User: What surface does this minibinder cover on its target, an Ig-like domain-containing protein from Bacteroidales?

Target: MNSASYIKLWNSGTSVNDEVQTFDLLSYEYKLEKPASVNGQVTGQTQGGNVVCMISGFPASTLLKWMFDGYLLKDAEIFDSLTGTRINVKEAKCSDFKIQVNKRKNQVIFHLSAMVLDFGDSCFSRP

Starting binder: MLLELIKKLVEAIMSLFGVNFTFVINSPDEVTIRIRRPKRNNEEARKFLEELLKLLKEELEKLR

Predicted complex (target, then binder):
């Protein structure tokens, strides 16, 4: 059995990852798409950079600081243990934050918007 | 009831902070909190949310 899927987060622009935090990743989702005209022709660059992540537990203070600080950027590493996929995320903001709480489990769902998503063989970057 | 009153109070306080905040009571033992990015840094709203989550965690431990 391989290790669980995870997301690691740290502040962008530091040469030292003193406060790297790792969370068990329950699920993630991203979408890259090209804008199209009404007749279906491609009219622009690939749109993307948004990832929705679900983690277990109550939100750590560092996640809340990220949500409430409009200038704080974080880098991340997403590892999908099912596929072996690794995604490196650069200069991400947190844009939406949901906390679901019940007697059995607690979950946090957050959206990140990144300048760079690096899949190893391919890379999305905003212009 | 009392939970609905608390929900309204918390939403009003967060609205005064300028935070797009929703507190949903899904069932007697399940709630969902949603926060959309505030337009500016709001340390006071963050601190209030941290206290709310601390109290919520304590109440859920009592229900187990």

Reply: It covers an exposed strand edge, target S95 to N102, and a neighbouring hydrophobic patch that includes F58, L64, M67 and F68. The binder's second strand pairs with that edge, while its second helix lies across the patch. All structures and binding changes here are computational predictions, not observations.

User: What does L56K do in the binder's second helix?

Reply: The candidate ranks worse. Leucine rests against target V101, whereas lysine only grazes it, probably weakening a hydrophobic contact.

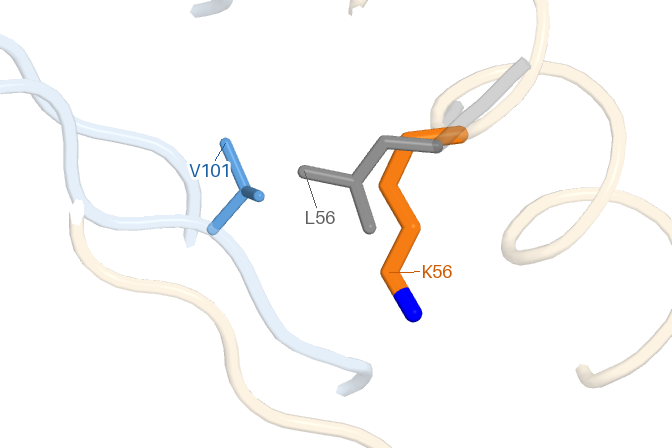
L56K beside target V101, with the old side chain gray, the new one orange and the target blue. Only one of the repeated predictions is pictured each time, with dashes for its possible hydrogen bonds; only those that persist from model to model count as bonds in the text.

User: What about E30V with I35E, in the second strand?

Reply: The predicted effect is strongly negative. Originally, binder E30 hydrogen-bonds to target N102, and I35 nestles among target M67, F68 and F97. The candidate has no reliable bound arrangement, and the pair alone cannot show which mutation is responsible.

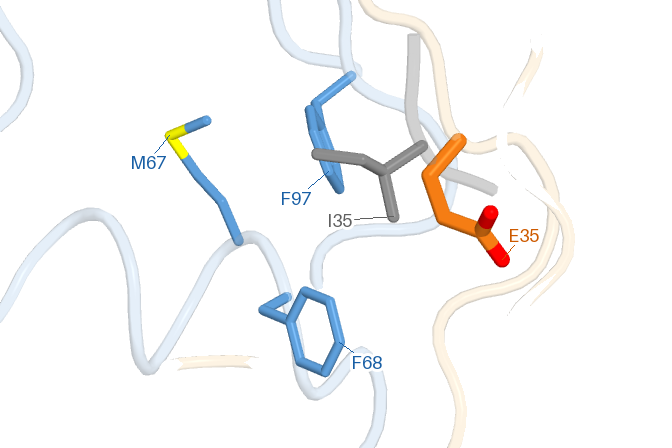
I35E with target M67, F68 and F97.

User: And I35E alone?

Reply: It ranks far worse, again without a dependable pose. This mutation is enough to do the damage, probably by placing a charge in the hydrophobic patch.

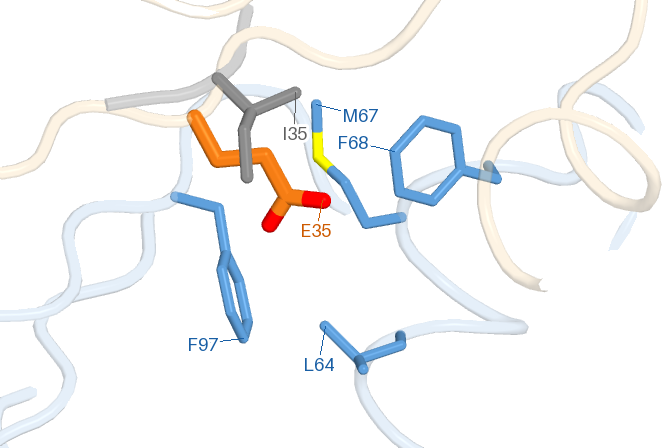
I35E overlaid on the earlier pose, with target L64, M67, F68 and F97.

User: How does I33K fare, on the same strand?

Reply: It is expected to reduce affinity greatly. Isoleucine meets target I99 through both backbone pairing and side-chain packing. With lysine the binder cannot be placed confidently, suggesting that charge is unwelcome here too.

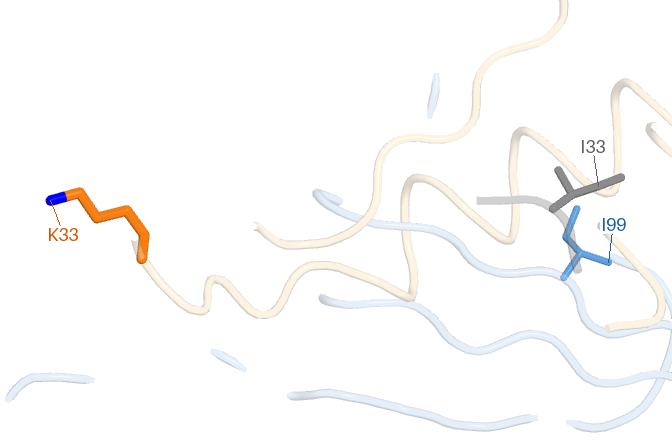
I33K overlaid on the earlier pose, with target I99.

User: What about L60N, late in the second helix?

Reply: It ranks about the same, so the starting sequence remains the working design. Packing against target V101 and N102 gives way to a hydrogen bond with the N102 backbone, perhaps an even trade.

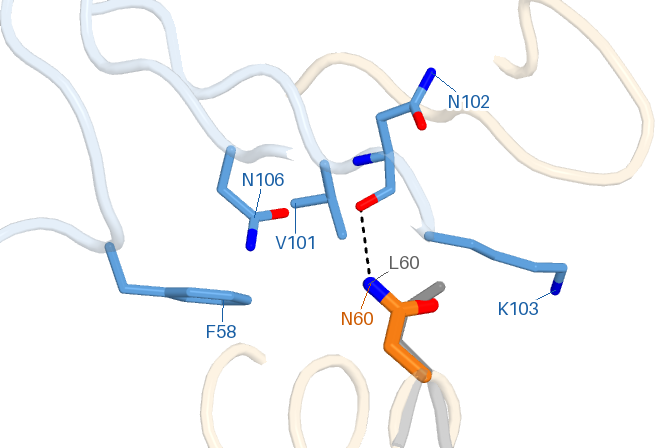
L60N with target V101, N102 and K103 among its neighbours.

User: And R46T, earlier in that helix?

Reply: This candidate ranks better and becomes the working design. Arginine lies against target L64, K65 and F68; threonine keeps the two hydrophobic partners. Removing a positive charge beside K65 may be what helps.

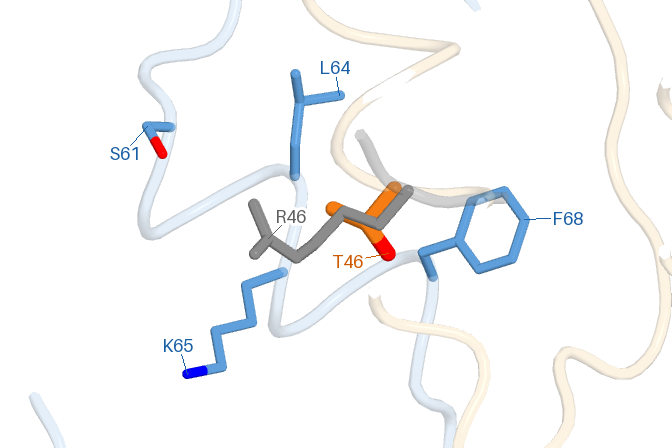
R46T with target S61, L64, K65 and F68.

User: What happens with P38L, in the loop after the second strand, plus L60Y?

Reply: The predicted effect is negative. Proline sits against target F68, while leucine only brushes M67 and G70. Tyrosine extends position 60's reach from target V101 to N102 and K103, but binder T46 loses F68. Poorer packing around F68 is plausible, though neither mutation is isolated.

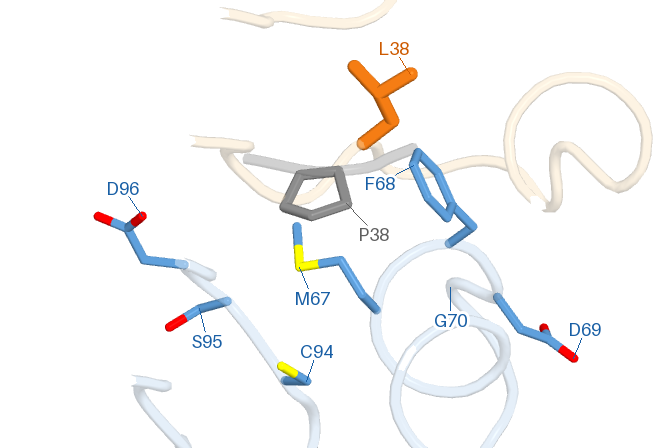
P38L near target M67, F68 and G70.

User: What does V31A do in the second strand?

Reply: It is expected to reduce affinity. Backbone pairing with target V101 survives, although binder E50 loses its hydrogen bond to target S61. The local contacts do not explain the result; alanine may support the strand less well.

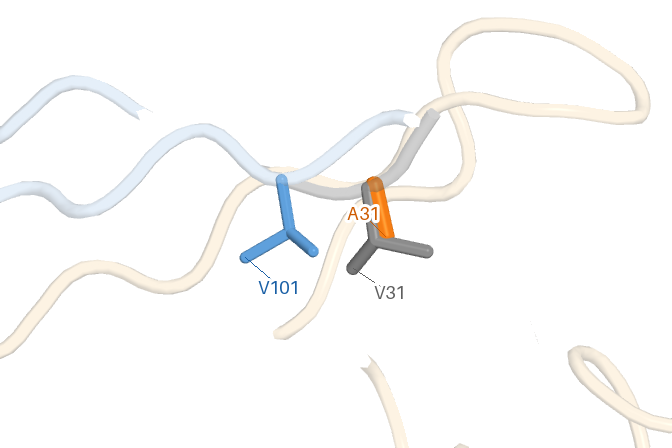
V31A opposite target V101.

User: And V31I together with the loop mutation R37H?

Reply: The pair ranks far worse, with no trustworthy pose. The original residues make backbone hydrogen bonds to target V101 and S95, respectively, at opposite ends of the paired stretch. Either mutation could be disturbing that pairing.

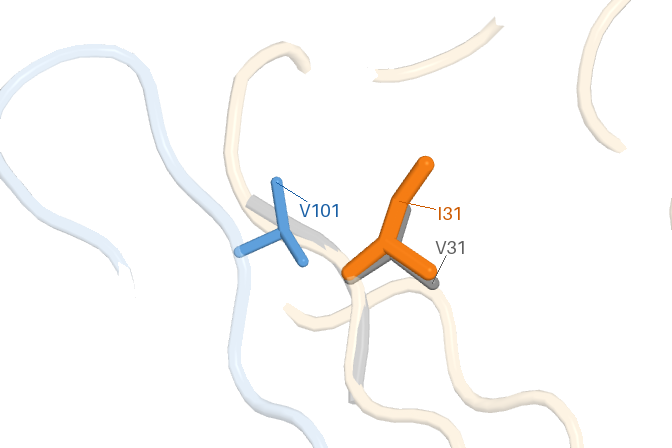
V31I opposite target V101.

User: How about V10G, in the first helix, with I35V?

Reply: The predicted effect is positive, and both join the working design. Position 10 has no lasting target contact before or after. Valine 35 keeps isoleucine's packing against target F68 and F97 and its backbone bond to F97. These unchanged contacts do not reveal why the pair helps or which mutation matters.

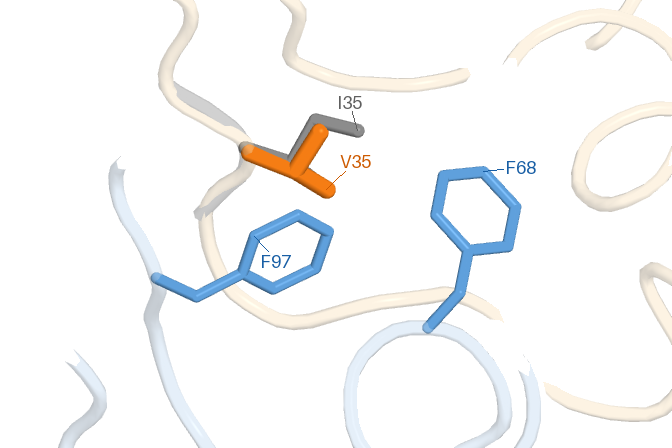
I35V with target F68 and F97.

User: What about R64N, at the binder's C-terminus?

Reply: It is expected to enhance affinity and is carried forward. Arginine hardly reaches target K103, whereas asparagine hydrogen-bonds to it. A neutral polar group plausibly suits that lysine better than another positive charge.

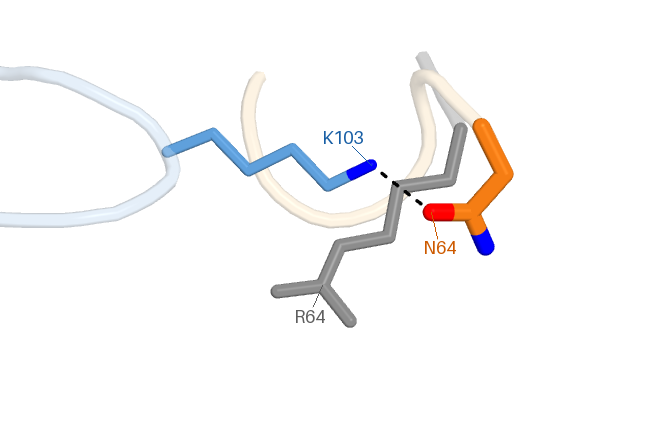
R64N beside target K103.

User: What does P38V do?

Reply: It ranks far worse. Proline fits against target M67, F68 and S95, but valine makes no persistent contact, and binder R37 loses its backbone bond to S95. Proline's rigid ring probably shapes the loop for this surface.

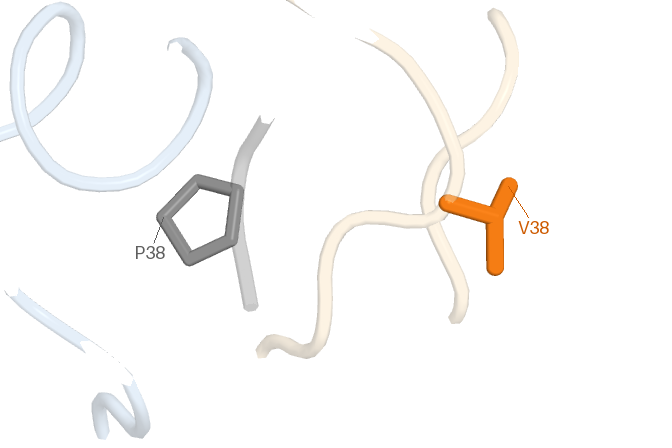
P38V, with the old binder overlaid on the new pose.

User: And V31A with T46K?

Reply: The predicted effect is strongly negative. In the working design, V31 pairs with target V101 and T46 touches target K65 and F68; the candidate has no convincing pose. Lysine could repel K65, but V31A is already unfavorable alone, so lysine's share is uncertain.

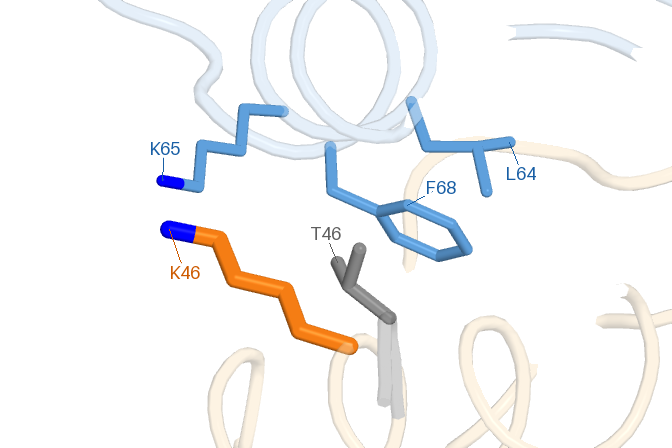
T46K with target L64, K65 and F68.

User: How does L60F compare?

Reply: Predicted affinity is essentially unchanged, so leucine stays. Phenylalanine adds target K103 to the contacts with V101 and N102, showing that wider contact need not improve a design.

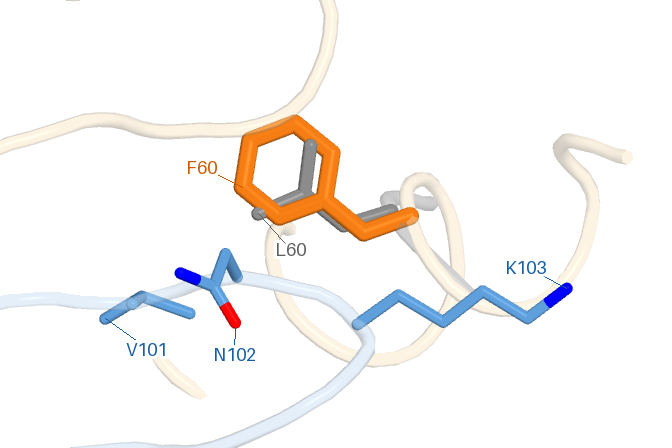
L60F with target V101, N102 and K103.

User: What about A45V, in the second helix?

Reply: It is expected to reduce affinity sharply. Either side chain touches target F68, but binder M14 and V19 lose that ring while binder N42 gains it. The extra bulk seems to rearrange a snug fit.

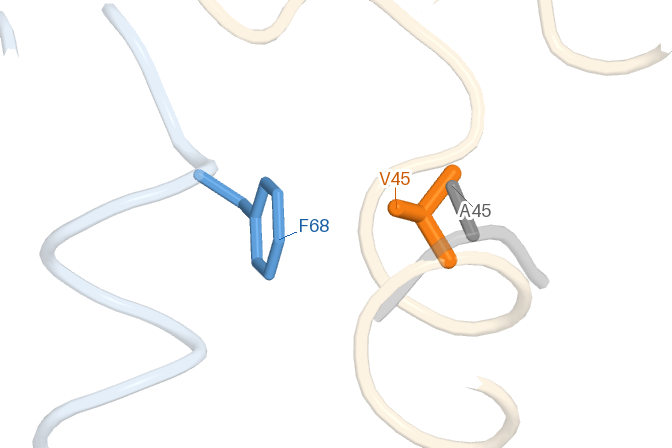
A45V against target F68.

User: And L60V?

Reply: It ranks better and enters the working design. Valine keeps target V101 and N102 and adds K103. Phenylalanine does the same, so these contacts alone are no explanation. Changes farther away may contribute: binder P38 gains target C94, and binder N41 both touches target F68 and hydrogen-bonds to its backbone.

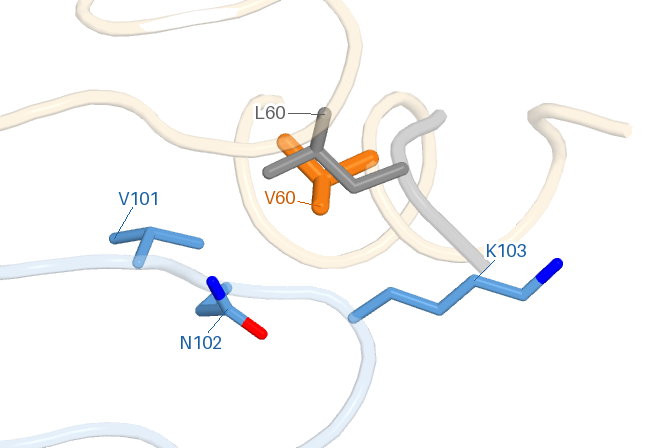
L60V with target V101, N102 and K103.

User: What does E50Q do, midway along that helix?

Reply: The predicted effect is neutral, and glutamate stays. Both residues hydrogen-bond to target S61 and lean on L64, suggesting that the charge is dispensable.

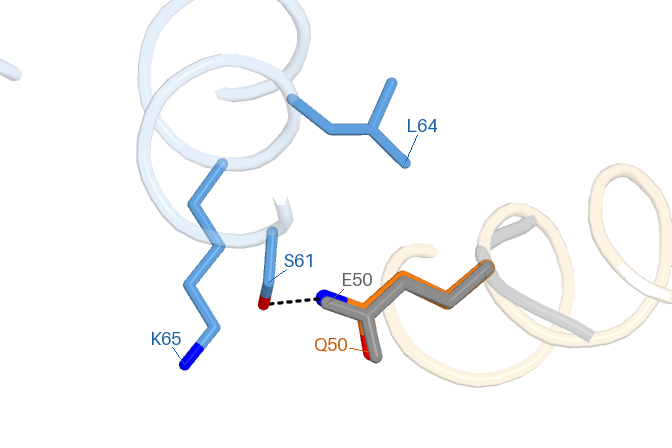
E50Q with target S61, L64 and K65.

User: And L53F, a turn farther along?

Reply: This candidate ranks far worse. Leucine sits among target F58, L64 and I99. Phenylalanine trades F58 for P59 and F97, while binder P38 loses target C94 and S95. The larger ring may shift how the binder sits.

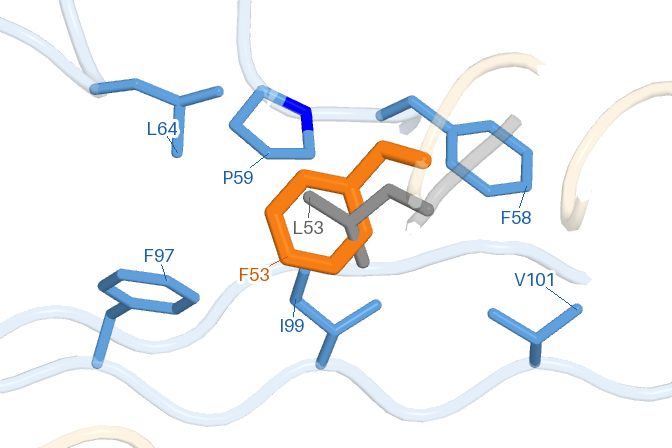
L53F among target F58, P59, L64, F97, I99 and V101.

User: What about T32A, in the second strand?

Reply: It is expected to reduce affinity substantially. Both residues touch target K98, although binder N41 loses its hold on target F68. The local contact offers no explanation, but branched threonine may stabilize the strand better than alanine.

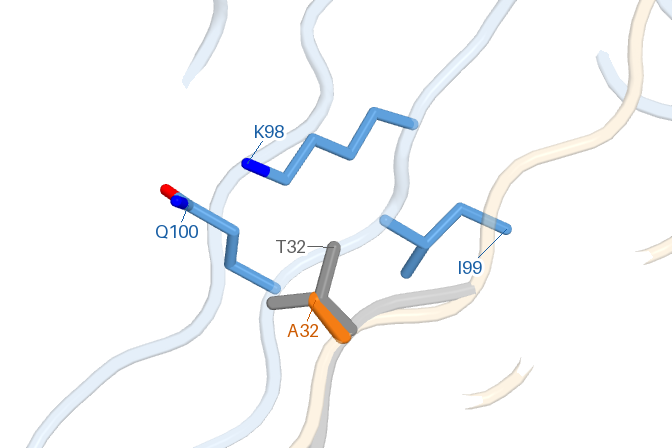
T32A with target K98, I99 and Q100.

User: Which design is best overall?

Reply: The one carrying V10G, I35V, R46T, L60V and R64N, which ranks far better than the start and has a confidently predicted interface.

Final binder: MLLELIKKLGEAIMSLFGVNFTFVINSPDEVTIRVRRPKRNNEEATKFLEELLKLLKEEVEKLN

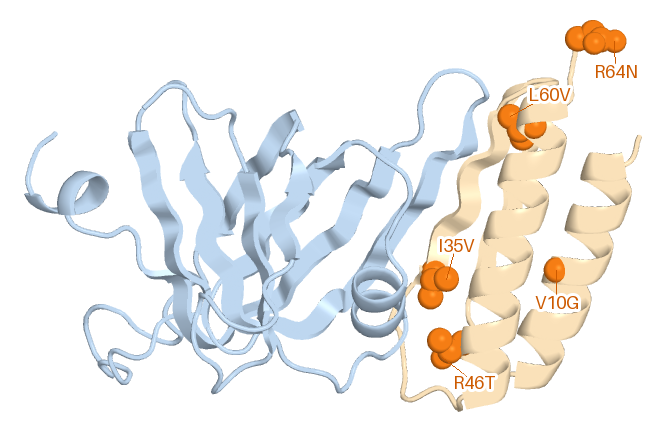
The final complex, with the target pale blue, the binder pale orange and the changed side chains as orange spheres.

User: What does this target want from a binder?

Reply: The predictions favor backbone pairing from binder positions 31, 33, 35 and 37 to target V101, I99, F97 and S95. Branched side chains suit this strand: valine at 31 and 35, threonine at 32 and isoleucine at 33. Around target F68, they favor proline at binder position 38, small alanine at 45 and threonine over arginine at 46.

Farther along the binder, they favor leucine at 53 and 56 and compact valine at 60, with either glutamate or glutamine at 50 to meet target S61. Neutral asparagine is preferred to arginine at 64, although its bond to target K103 does not persist in the final model.

They argue against charge at binder positions 33, 35 and 56, alanine at 31 or 32, extra bulk at 45 or 53, and replacing the proline at 38.